Researcher: The target is a death domain-containing protein from Paenibacillaceae: MPTSCCHTVFTKEERFEYKNIWRELELRRISITEIEKGYQYLFPDDSETLRLLNEWIGMERRCCPFLTFTMIANNEDKAIRLQLTGNEEVKACLQNEIDENIKVLTTLSKETNSTC

The starting antibody Fv, numbered sequentially along each chain, is: VH: QVQLQQSGPRLVRPSQTLSLTCAISGDSISNRFIPWSWIRQSPSRGLEWLGRTYWSGSWRDDYAVSVKSRITVNPDTSRNQFTLQLNSVTPEDTALYYCARPEASEYSYYAYFAYWGQGTLVTVSS VL: QSALTQPASVSGSPGQSITISCTGTSSDEAYFNFVSWYQQHPDKAPKVLLYELSKRASGVSSRFSGSKSGNTASLTISGLQAEDQADYHCSSLANARTLVFGGGTKLTVL

Modeller: Every structure and outcome here is predicted, and nothing rests on measured binding.

Researcher: What does F34M do in CDR-L1 of VL?

Modeller: Predicted binding is weaker. VL Phe34 rests against target Ile30, Leu42 and Ala79. The variant has no reliable pose, but flexible methionine probably covers that hydrophobic patch less well than a ring.

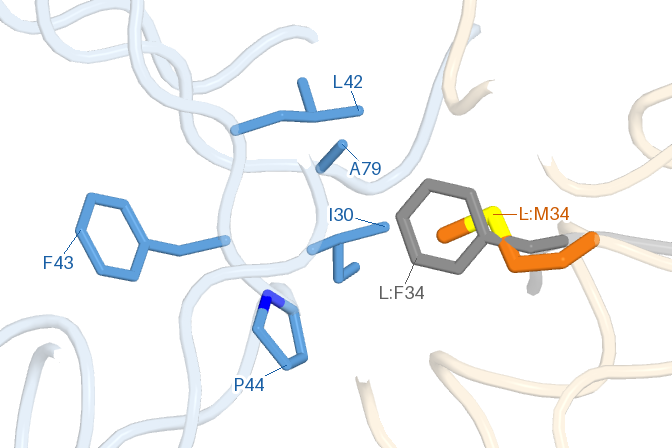
VL F34M near target Ile30, Leu42 and Ala79, with the old side chain gray, the new one orange and target residues blue. Each close-up shows one of several predicted models, with close polar atoms joined by dashes; the description keeps to bonds found in a majority of the models.

Researcher: And arginine there, VL F34R?

Modeller: That gives far weaker predicted binding. Its contacts are uncertain, though burying a charge among nonpolar side chains is usually costly.

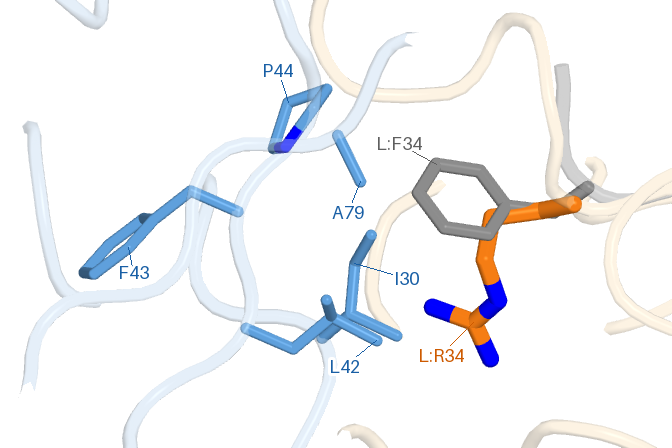
VL F34R, overlaid on the baseline pose, beside target Ile30, Leu42 and Ala79.

Researcher: What about VL A96M in CDR-L3?

Modeller: Binding is predicted to be much weaker. VL Ala96 sits against target Arg28 and Ile30. Methionine cannot be placed confidently and may be too large.

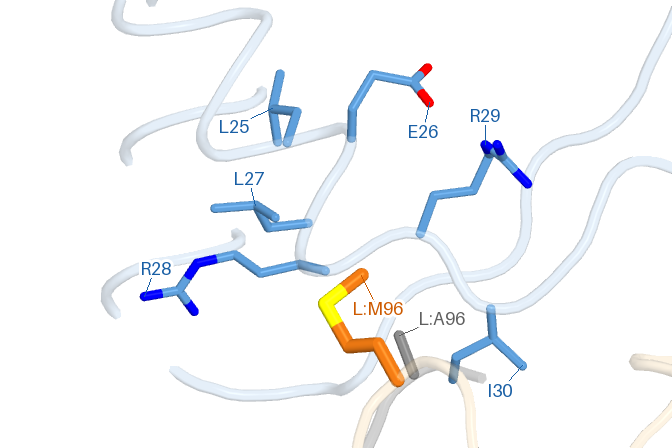
VL A96M, overlaid on the baseline pose, near target Arg28 and Ile30.

Researcher: Next door, VL R97Y?

Modeller: Predicted binding is about the same, so the baseline stays. VL Arg97 forms a salt bridge with target Glu26 and hydrogen-bonds to its backbone, but lies near the target's positive Arg29. In a different pose, tyrosine meets target Arg28 and hydrogen-bonds to Asp46, perhaps an even trade.

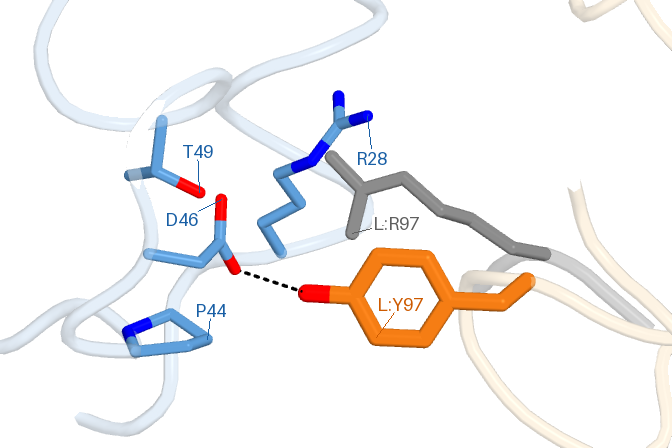
VL R97Y near target Arg28 and Asp46, with the old binder overlaid on the new pose.

Researcher: How do VH E106H, VL Y31W and VL A96D fare together?

Modeller: They weaken predicted binding. In CDR-H3, VH Glu106 touches target Ile35 and makes a backbone hydrogen bond to Gln40. VL Tyr31 lies against target Ile30 and Pro44, and VL Ala96 also meets Ile30. The new contacts are unresolved, and no single swap can be blamed.

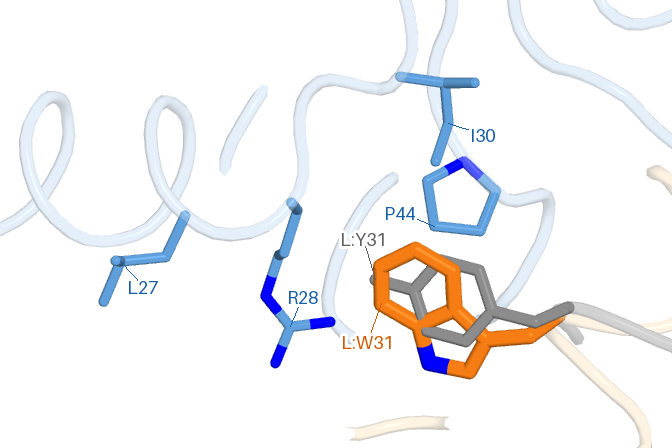
VL Y31W beside target Ile30 and Pro44.

Researcher: What happens with VH R32Y in CDR-H1?

Modeller: Modelled binding weakens. VH Arg32 leans on target Gln95 and forms a salt bridge with Asp99. No dependable pose emerges, but neutral tyrosine cannot keep that charge pairing.

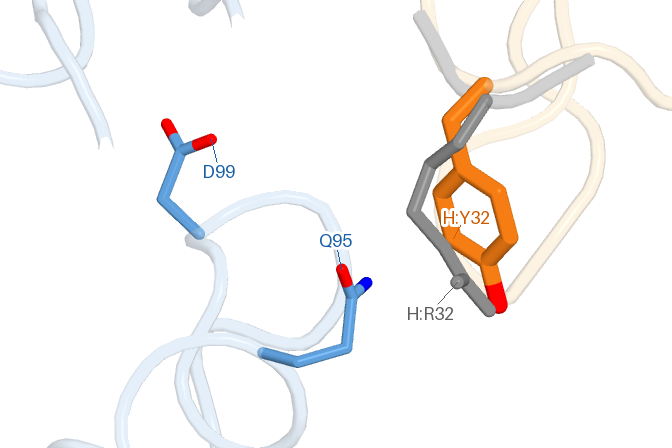
VH R32Y beside target Gln95 and Asp99.

Researcher: And VH S105D in CDR-H3?

Modeller: The prediction is weaker binding. VH Ser105 only grazes target Thr33, and the aspartate's placement is uncertain, so the contacts leave this unexplained.

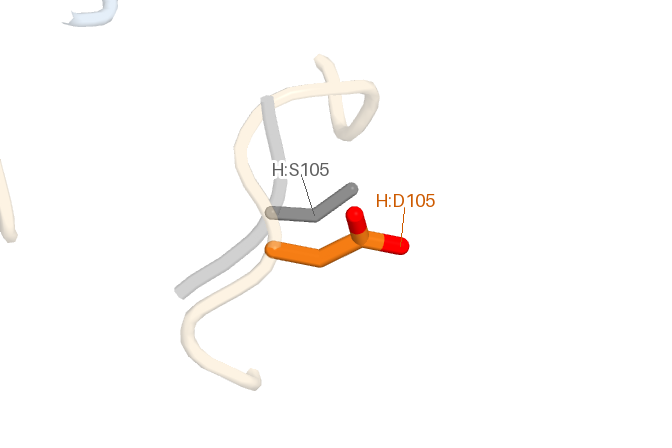
VH S105D, with no target residue close enough to draw.

Researcher: Back in CDR-L1, what does VL F34Q do?

Modeller: Far weaker binding is predicted, without a trustworthy pose. Glutamine is about as long as methionine but polar, and like arginine it costs more. That suggests the patch of target Ile30, Leu42 and Ala79 needs a nonpolar partner.

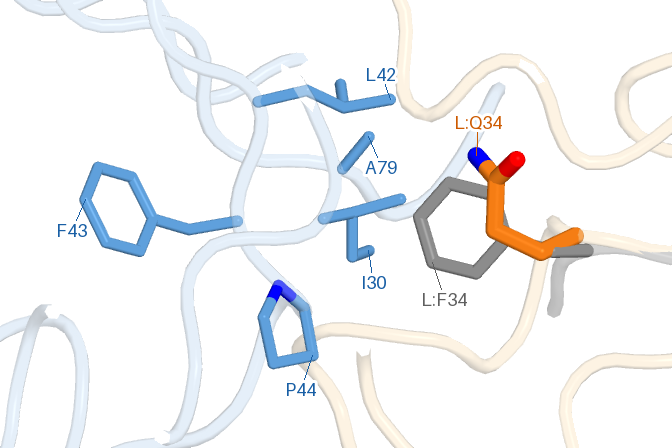
VL F34Q, overlaid on the baseline pose, beside target Ile30, Leu42 and Ala79.

Researcher: What of a trial combining VH S56K, VL K55Y and VL R97W?

Modeller: Predicted binding is far weaker. VH Ser56, in CDR-H2, brushes target Ile98 and Asp99, while VL Lys55 and Arg97 pair with target Asp77 and Glu26, respectively. Lysine may crowd the serine's site, or losing the Asp77 salt bridge may matter, but the pose is unreliable and the swaps' effects cannot be separated.

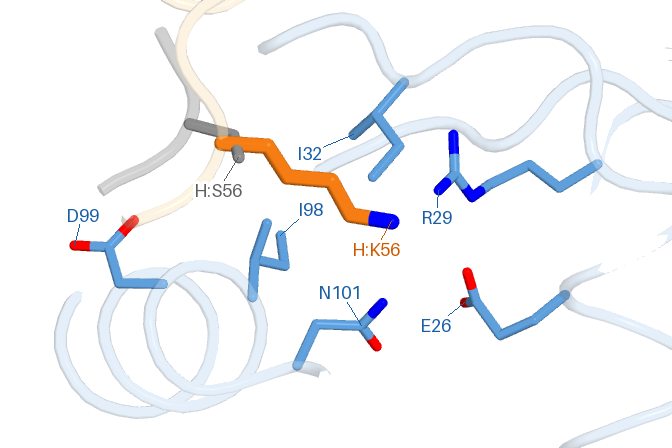
VH S56K, overlaid on the baseline pose, near target Ile98 and Asp99.

Researcher: How does VH N31R fare in CDR-H1?

Modeller: It makes computed binding weaker. VH Asn31 has no consistent contact with the target and the arginine's position is unclear, so the contacts offer no reason.

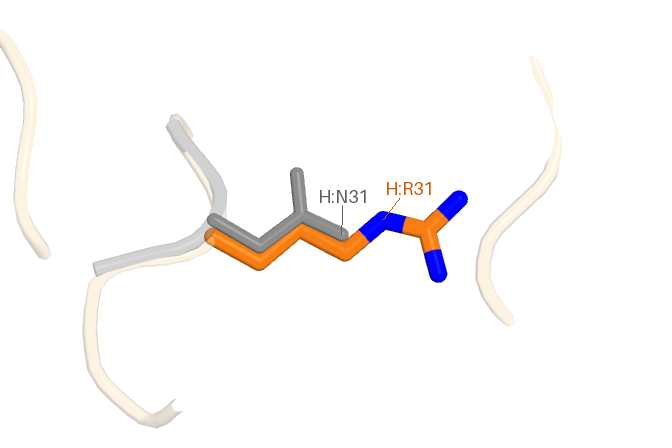
VH N31R, with no target residue near enough to show.

Researcher: And VL A96P?

Modeller: Expected binding is much weaker. Whether proline keeps alanine's contacts with target Arg28 and Ile30 is unresolved. It restricts the backbone and lacks an amide hydrogen, so this spot may be sensitive to loop shape as well as bulk.

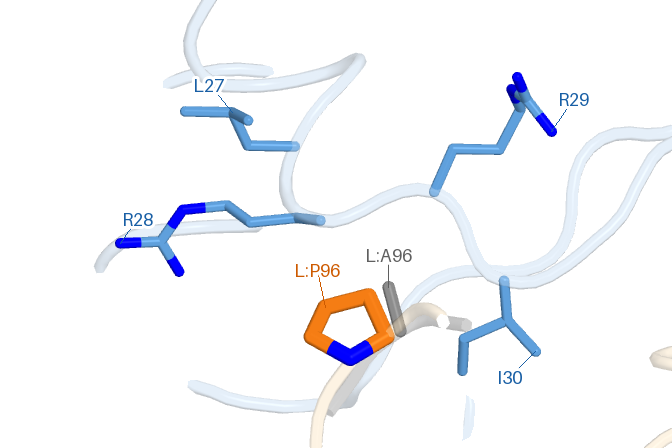
VL A96P, overlaid on the baseline pose, beside target Arg28 and Ile30.

Researcher: What does VH R60Y do in CDR-H2?

Modeller: Predicted binding is stronger, and this variant replaces the start as the baseline. VH Arg60 sits near target Arg29, where the positive charges probably repel. Tyrosine removes that charge and lies against Ile102 and Thr106 on a target helix. Elsewhere, VH Arg32 and Ser56 gain hydrogen bonds to target Gln95 and Asp99, respectively, and VH Tyr109 now meets target Arg81.

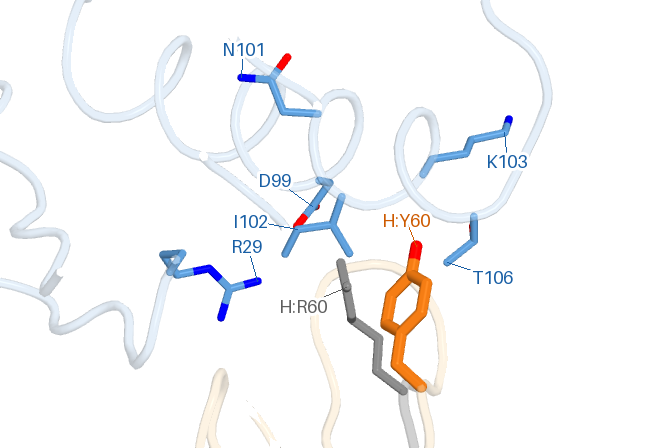
VH R60Y near target Arg29, Ile102 and Thr106.

Researcher: On that baseline, what about VH Y109S in CDR-H3?

Modeller: Modelled binding is far stronger, so the swap is kept. VH Tyr109 presses against target Leu42, Ala79 and Arg81, hydrogen-bonding to the last, whereas serine only skims target Ile30, Ser31 and Leu42. Its neighbours gain, however. VH Tyr107 meets target Gln40 and makes a backbone hydrogen bond to Arg81, and VH Ser108 makes one to target Ser31. The smaller side chain probably lets the loop settle against the target's strands.

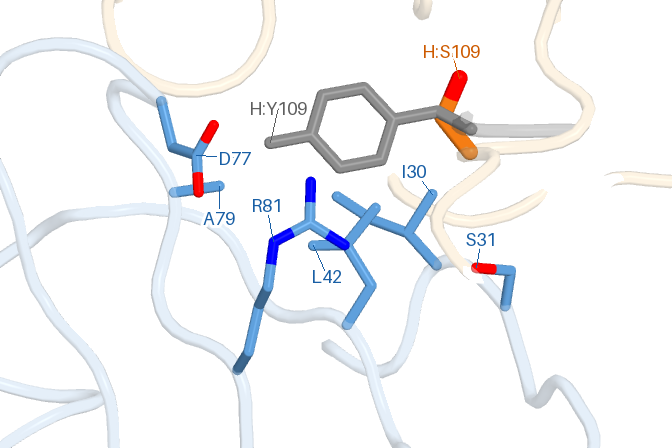
VH Y109S near target Ser31, Leu42, Ala79 and Arg81.

Researcher: And VH W55Y in CDR-H2?

Modeller: Predicted binding hardly changes, and the baseline stays. Neither ring touches the target consistently. VH Gly57 gains a backbone hydrogen bond to target Asp99, without evident benefit.

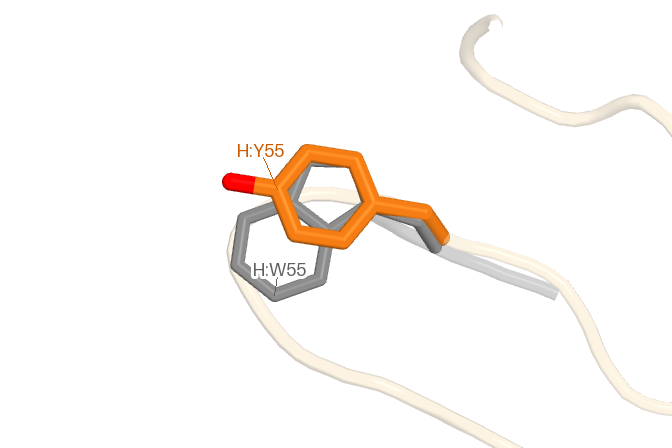
VH W55Y, with no target residue close enough to draw.

Researcher: What happens with VL L53V in CDR-L2?

Modeller: Computed binding stays about level, so the swap is not kept. Neither residue holds a contact with the target, although VH Tyr107 loses its packing against target Gln40.

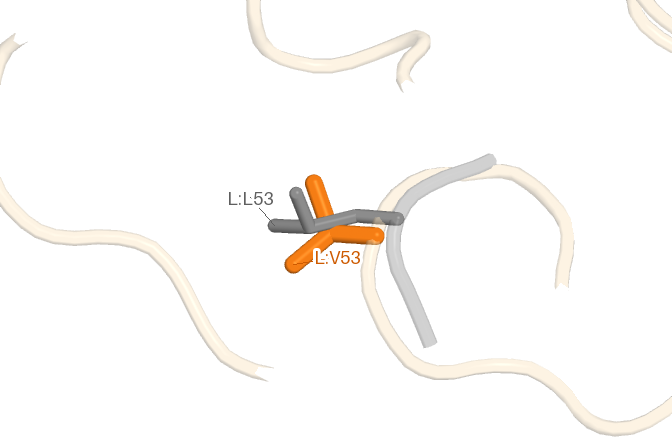
VL L53V, with no target residue near enough to show.

Researcher: What about VH W59F, VL E52Q and VL L53V together?

Modeller: Binding is predicted to be stronger, and all three join the baseline. VH position 59 and VL position 53 lack lasting target contacts before and after. VL Glu52, which pairs with target Arg81 at the start, by now only grazes it, and glutamine brushes target Asp77 instead. VH Tyr110 gains a hydrogen bond to the backbone of target Ile32. Target Arg81 loses its backbone hydrogen bond with VH Tyr107, but no longer lies close to the positive VL Lys55. Less charge repulsion may help, but no swap can take the credit, and VL L53V alone makes little difference.

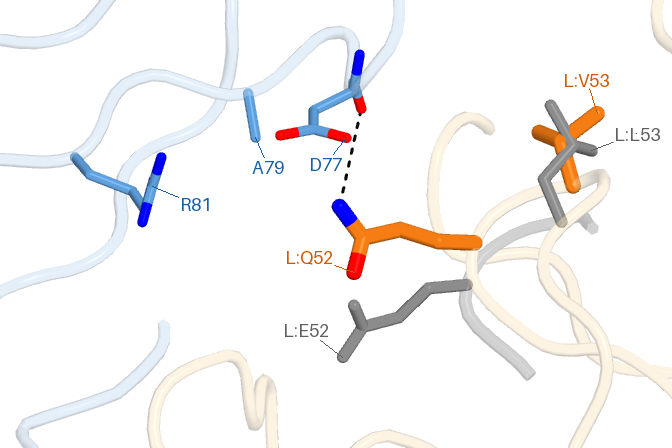
VL E52Q and VL L53V near target Asp77, Ala79 and Arg81.

Researcher: Which design is best overall?

Modeller: The one carrying VH W59F, R60Y and Y109S with VL E52Q and L53V, which has a confident interface and far stronger predicted binding than the start: VH: QVQLQQSGPRLVRPSQTLSLTCAISGDSISNRFIPWSWIRQSPSRGLEWLGRTYWSGSFYDDYAVSVKSRITVNPDTSRNQFTLQLNSVTPEDTALYYCARPEASEYSSYAYFAYWGQGTLVTVSS VL: QSALTQPASVSGSPGQSITISCTGTSSDEAYFNFVSWYQQHPDKAPKVLLYQVSKRASGVSSRFSGSKSGNTASLTISGLQAEDQADYHCSSLANARTLVFGGGTKLTVL

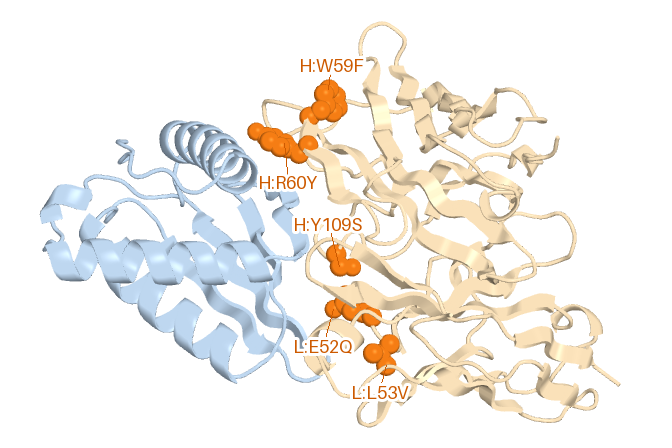
The final complex, with the target pale blue, the binder pale orange and side chains that differ from the start as orange spheres.

Researcher: What does this target want from a binder?

Modeller: The predictions favor nonpolar cover for target Ile30 and Leu42. VL Phe34 touches both, while VL Tyr31, Leu93 and the small Ala96 gather around Ile30. Along the target helix, they favor a positive VH Arg32 and a small polar VH Ser56 at target Asp99, with the rings of VH Phe33 on target Ile98 and VH Tyr60 on target Ile102, Lys103 and Thr106. A small serine at VH 109 appears to let CDR-H3 hydrogen-bond along the target's strands, and VL Lys55 supplies a positive partner for target Asp77.

They disfavor replacing the ring at VL 34, especially with a polar or charged side chain, and placing methionine or proline at VL 96. They also count against tyrosine at VH 32 or 109, aspartate at VH 105, and arginine at VH 31 or at VH 60, beside target Arg29.